Mutating a nanobody against a bacterial DUF1810 protein

The target is a bacterial DUF1810 domain-containing protein, and the binder is a 116-residue nanobody. All structures and binding outcomes here are computed, and none comes from an assay.

Target: MSDPFDLQRFVDAQRDTYDTALAELSAGAKRSHWMWFVFPQIAGLGRSATAQHFAISGPDEARAYFAHPVLGPRLVESTRALVELGGSDPVAVLGSIDAQKLRSSMTLFAHTAPDEPLFRAVLDRYFGGNEDDATTGRL

Starting nanobody: EVQLVESGGGLVQAGGSLRLFCAASGFTFSDYIDAWLRQAPGKRREWVALIFASGLTLYADSVKDRFTISRDNAKNTVSLQMNSLKPEDTAIYFCARYSKGSGWLWGQGTQVTVSS

A model of the two together, with the target as the first chain:
């Protein structure tokens, strides 16, 4: 009924882009711009208007995002695609800037949705188990 | 209705081996992930091993090279071979299965206790 975090902004951004994002992830090479709203990160990390628009305000918004009937399943599905690639080099898949965004996003959701094993599996496989300290400092 | 039932837990000495089994029933999908997770006393549940529909396997660093996940599709079972067990492997072990439509479904858990 209500959307106190305006999660609709993610649903709207993903409406015409999510299938392309999933296909690029499954192919192992990101080629278009969707990182901010497919793997969102906590507020305070990005400085651009786009980064600020899609920033997650805190743990309560992250929990609401994961519980969302569209966004939660998509986050799990896109995370599964990364784990299933079988590689460990996030730069090869995303490039250096977006690899850092992935680490931040997976850190956020590994802490706020700990019963979902795939977020931690990405951190372990792609980042040597190293969390993003900038994210954990803002929880 | 779908069900996951773990078995094979018990008490084992450090350095020993144990094999866990998970019987899956009621599933109609073929594209799923099977997992073993564990929860030690006072700790949060942590992933241990994953096996994908493709047969790709993935292990947590703490169990890598000691544990092996496998799947027998004919018997609809998933197993976890645990070798070189350590006291820190003591936990309740859960099997779980992910499908797109249902998310993660969990078994009841089976206790593994590793004594020194």
């Amino acid at each position: 009924m209500s959307d106190p975090f305006d999660l609709q902004r993610f649903v709207d951004a993903q409406r015409d882009t999510y299938d392309t994002a999933l296909a690029e992830l499954s192919a192992g090479a990101k080629r278009s711009h969707w990182m901010w709203f497919v793997f969102p990160q906590i507020a305070g990390l990005g400085r651009s208007a786009t980064a600020q628009h899609f920033a997650i305000s805190g743990p309560d918004e992250a929990r609401a995002y994961f519980a969302h009937p569209v966004l939660g399943p998509r986050l799990v599905e896109s995370t599964r695609a990364l784990v299933e690639l079988g590689g460990s080099d996030p730069v090869a898949v995303l490039g250096s800037i977006d690899a850092q965004k992935l680490r931040s996003s997976m850190t956020l959701f590994a802490h706020t949705a700990p019963d979902e094993p795939l977020f931690r599996a990405v951190l372990d496989r792609y980042f040597g188990g190293n969390e993003d300290d900038a994210t954990t400092g803002r929880l | 209705e779908v069900q996951l039932v773990e078995s094979g837990g018990g008490l084992v000495q450090a350095g020993g081996s144990l094999r866990l089994f998970c019987a899956a029933s009621g599933f109609t999908f073929s594209d799923y992930i099977d997992a073993w997770l564990r929860q030690a006393p006072g700790k949060r549940r942590e992933w241990v091993a994953l096996i994908f529909a493709s047969g790709l396997t993935l292990y947590a660093d703490s169990v890598k090279d000691r544990f092996t996940i496998s799947r027998d599709n004919a018997k609809n079972t998933v197993s976890l071979q645990m070798n070189s067990l350590k006291p820190e492997d003591t936990a309740i072990y859960f099997c779980a299965r992910y499908s797109k439509g249902s998310g993660w479904l969990w078994g009841q858990g089976t206790q593994v206790t590793v004594s020194s």

Numbering runs sequentially along each chain, not by an antibody scheme. In the starting design, CDR1 meets target R80 through D31 and I33, while CDR2 lays F52, L56 and L58 across target V83, E84 and R125. In CDR3, Y98 and K100 reach target V76 and E77, and W104 covers target E116 and P117. Framework residues L37 and W47 also rest on that proline, and W47 extends to target R120, A121 and D124.

1. F52M and L56E change CDR2, where F52 lies against target V83 and E84, and L56 against E84. With both in place, the target is predicted to be engaged far worse than by the starting design. No reliable binding mode emerges, so any reason is an inference: methionine gives up the flat ring, and glutamate may repel E84.

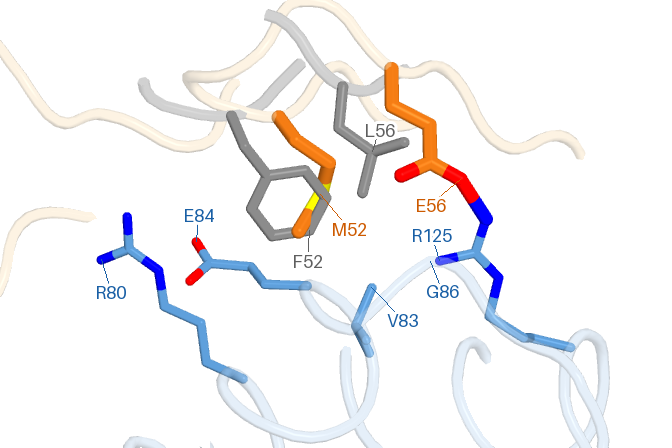
F52M and L56E near target R80, V83, E84 and R125, with old side chains gray, new ones orange and target residues blue. Each close-up shows one of several predicted models, with close polar atoms joined by dashes; some don't hold up in repeat predictions, and the text doesn't count them.

2. D31Y replaces the aspartate that forms a salt bridge with target R80, and L56V shortens the leucine on target E84. This mutant should bind far less tightly than the starting design. Losing the charge pair is a plausible cost, though this mutant alone cannot separate the mutations.

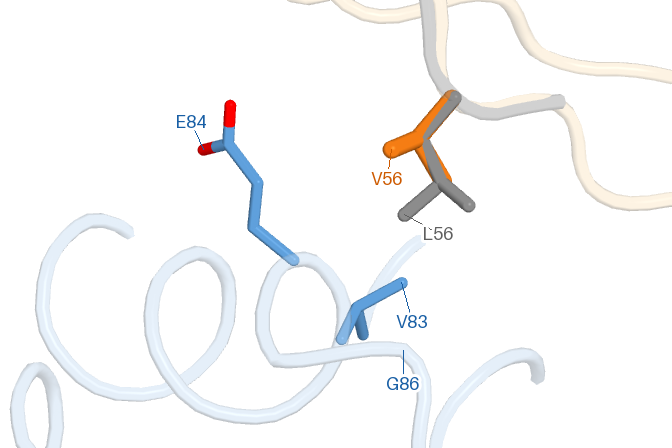
L56V, overlaid on the earlier design's pose, beside target V83, E84 and G86.

3. L56F and L58F put rings in place of the leucines touching target E84 and R125. Given these mutations, the mutant is expected to fall far short of the starting design. Its placement is uncertain, and I suspect one or both rings are too bulky.

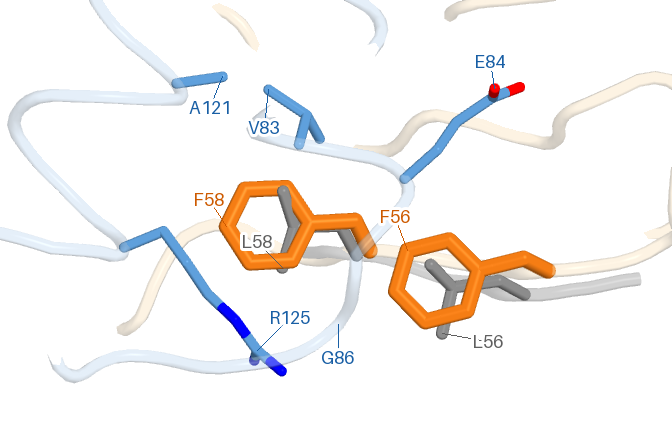
L56F and L58F with target V83, E84, A121 and R125.

4. L58S shrinks the leucine on target R125, and W104Q replaces the CDR3 tryptophan that covers target P117 and hydrogen-bonds to E116. According to the structural model, the pair greatly decreases binding. Both mutations remove nonpolar surface, which probably leaves too little to bury.

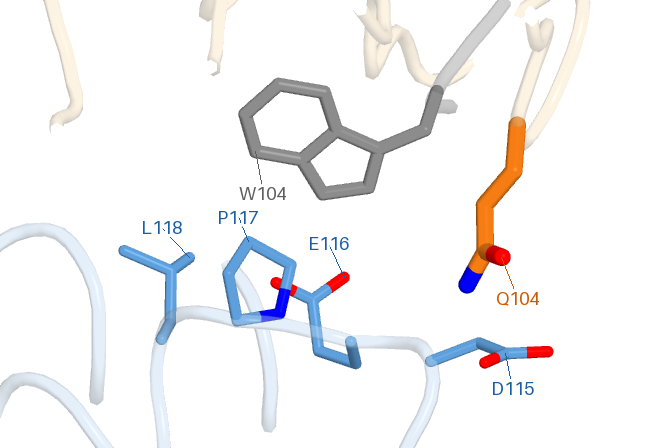
W104Q beside target D115, E116, P117 and L118.

5. D31E lengthens the acid paired with target R80, and F52L replaces the ring on target V83 and E84. Predicted binding under this pair is severely impaired. Charge and hydrophobicity are retained, so reach or shape presumably matters at one or both sites.

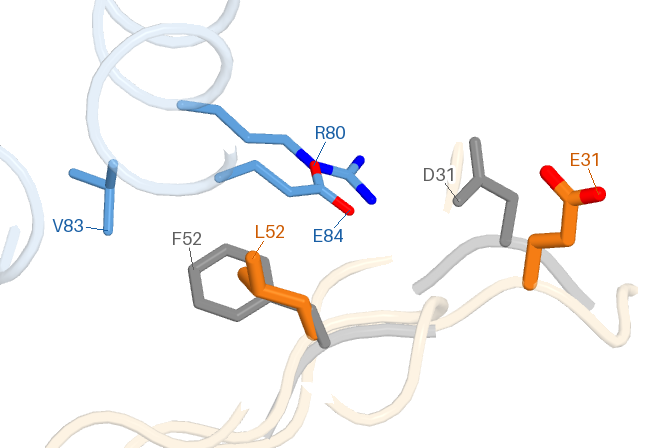
D31E and F52L, overlaid on the earlier pose, with target R80, V83 and E84.

6. I33D puts an acid where the CDR1 isoleucine leans on target R80. The way I read the prediction, it is a large loss for binding. An acid beside arginine sounds attractive, but isoleucine probably covers the arginine's hydrocarbon stem, and a short carboxylate would be costly to bury there.

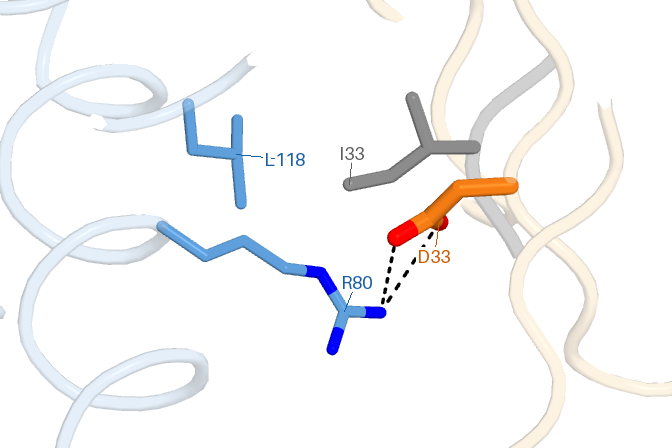
I33D beside target R80 and L118.

7. F52V shrinks the side chain on target V83 and E84, and K100Y removes the CDR3 salt bridge to target E77. With these in place, modelled engagement is far worse than for the starting design. Either the lost ring or the lost charge could account for it.

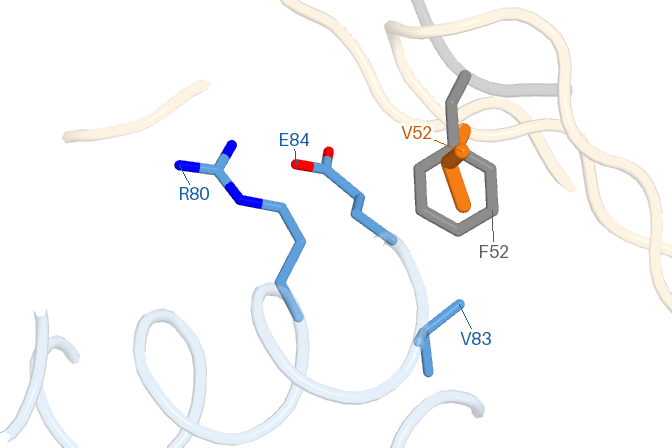
F52V with target R80, V83 and E84.

8. L56V, now alone, shortens the CDR2 leucine on target E84. This mutant should bind more tightly than the starting design, and it becomes the best design so far. Valine still touches E84, while binder S54 gains a hydrogen bond to E84, L58 reaches target V83, and W104 reaches target L118. The smaller side chain may let the nanobody settle closer. This also points to D31Y as the likely problem in mutant 2.

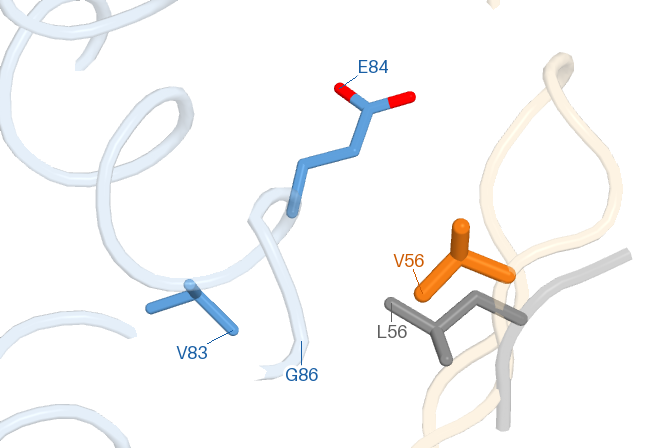
L56V beside target V83, E84 and G86.

9. With L56V carried forward, L50M changes a CDR2 residue that only grazes target V83, L118 and A121, and F52D replaces the ring now touching target R80, V83 and E84. Given both, binding is expected to fall far below that of the best design so far. Aspartate would lose the ring's contacts and put a like charge near E84, though L50M may contribute.

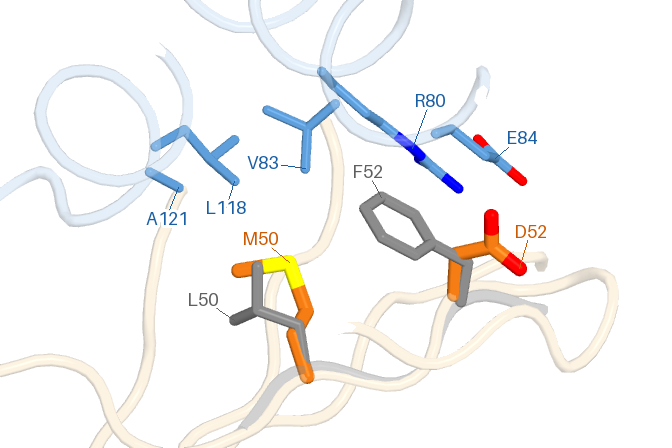
L50M and F52D, overlaid on the earlier pose, with target R80, V83, E84, L118 and A121.

10. F52Y adds just a hydroxyl to the ring on target R80, V83 and E84. In the structural model, it sharply decreases binding. There is no dependable complex to inspect, but the site may lack room or a hydrogen-bond partner for the hydroxyl.

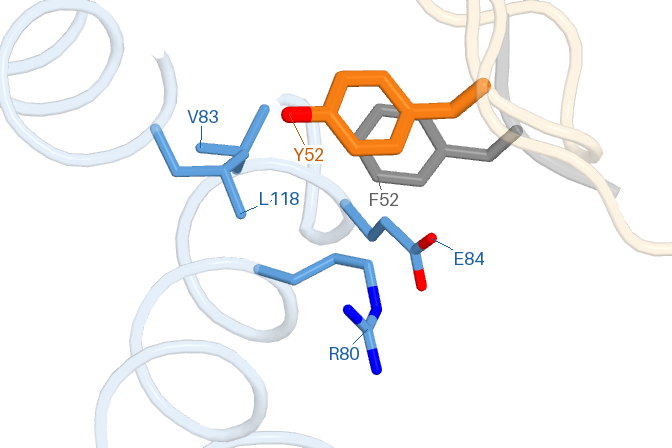
F52Y with target R80, V83, E84 and L118.

11. I33Q replaces the isoleucine now touching target R80 and L118, and V56K replaces the valine on target E84. Computed binding under these mutations is badly impaired. Lysine could in principle pair with E84, but its length, or a polar amide against L118, may outweigh that.

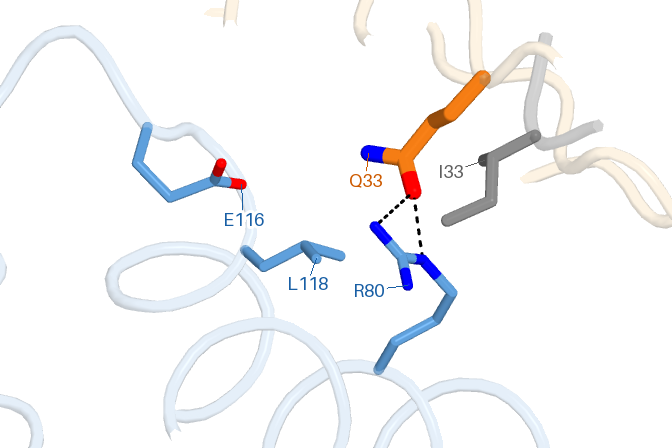
I33Q near target R80, E116 and L118.

12. F52N swaps the ring on target R80, V83 and E84 for a small amide, and Y98W enlarges the CDR3 residue on target V76. As I see it, the prediction is a heavy loss for binding. That fits the other F52 replacements, so it says little about tryptophan at 98.

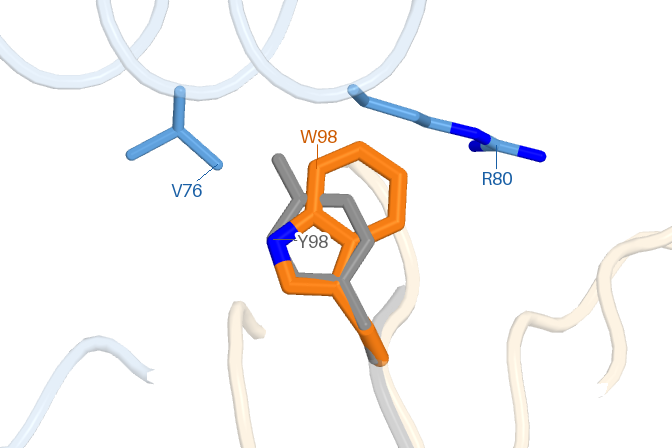
Y98W, overlaid on the earlier pose, beside target V76 and R80.

13. S54F removes the hydroxyl bonded to target E84, and L58E puts a charge on the contact with target V83 and R125. With both in place, the target is predicted to be engaged far worse than by the best design so far. Any attraction to R125 apparently cannot offset losing the hydrogen bond, the nonpolar contact, or both.

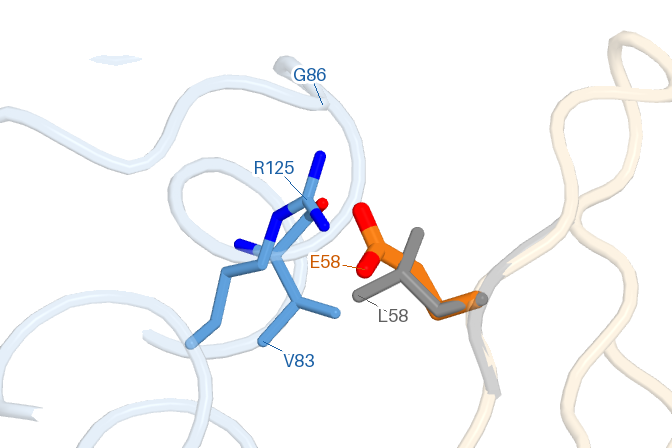
L58E, overlaid on the earlier pose, with target V83, G86 and R125.

14. A53S changes a CDR2 alanine with no consistent target contact, and L58I reshapes the leucine on target V83 and R125. This mutant should bind more tightly than the best design so far, and both mutations are kept alongside L56V. I58 holds the same partners, and S53 just brushes target R80. These contacts do not really explain the gain or show which mutation supplies it.

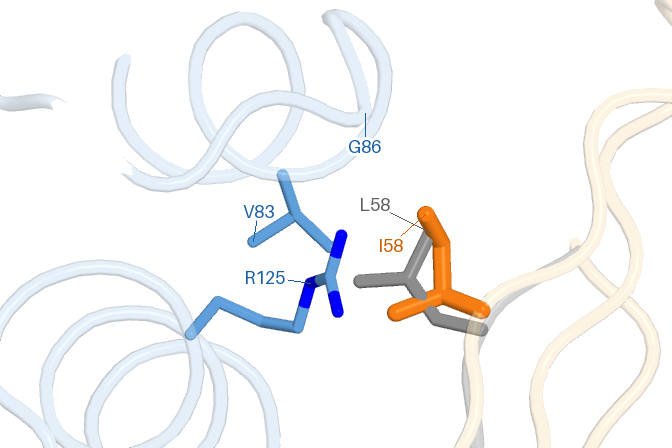
L58I with target V83, G86 and R125.

15. F52Y again adds a hydroxyl to the ring on target R80, V83 and E84, while I58V trims the residue on target V83 and R125. Given the pair, the mutant is expected to trail the best design so far by a wide margin. F52Y was damaging alone, so valine at 58 cannot be judged.

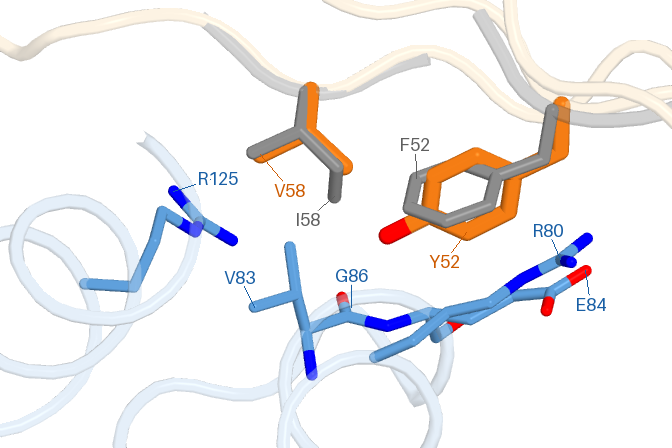
F52Y and I58V, overlaid on the earlier pose, with target R80, V83, E84 and R125.

16. S54M replaces the serine bonded to target E84, and Y98G deletes the ring on target V76. According to the model, this greatly decreases binding. Both interactions are probably lost, and glycine may also loosen CDR3.

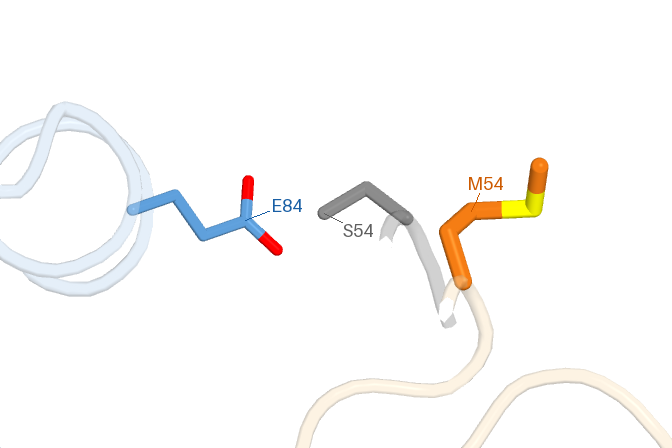
S54M beside target E84.

17. I33L reshapes the CDR1 residue on target R80 and L118, and T57I changes a CDR2 threonine with no lasting target contact. Predicted binding under this pair is improved, and both are kept. L33 retains its partners, and I57 still makes no regular contact. Elsewhere, binder Y98, K100 and W104 gain close contact with target R80, E77 and E116, respectively, while I58 leaves target V83. A small shift toward CDR3 could explain this, but neither mutation can take sole credit.

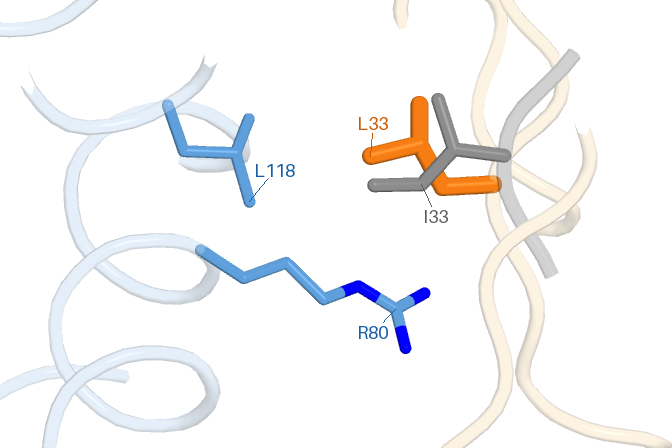
I33L beside target R80 and L118.

The best design overall is mutant 17, which carries I33L, A53S, L56V, T57I and L58I. It is predicted to bind far better than the starting design, with a confidently modelled interface.

Final nanobody: EVQLVESGGGLVQAGGSLRLFCAASGFTFSDYLDAWLRQAPGKRREWVALIFSSGVIIYADSVKDRFTISRDNAKNTVSLQMNSLKPEDTAIYFCARYSKGSGWLWGQGTQVTVSS

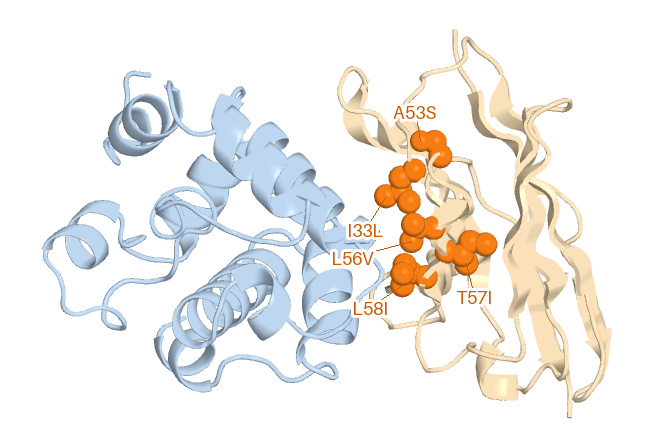
The final complex, with the target pale blue, the nanobody pale orange and side chains that differ from the start as orange spheres.

For this target, the predictions favor closely fitted nonpolar side chains on the helix bearing R80, V83 and E84, with polar partners around them. On the nanobody, that means phenylalanine at 52, leucine or isoleucine at 33, valine at 56, and isoleucine or leucine at 58 against target R125. Every mutant replacing F52 fares far worse, although only tyrosine is tested alone.

The favored designs also keep binder D31 and K100 for salt bridges to target R80 and E77, and S54 for its hydrogen bond to target E84. Aromatic Y98 covers target V76, while W104 and framework L37, W47 and W106 cover the target stretch from E116 to D124. The predictions argue against an acid at 33 or a ring hydroxyl at 52. Less certainly, since the evidence comes from paired mutations, they also disfavor bulk at 54 and rings or charges at 56 and 58.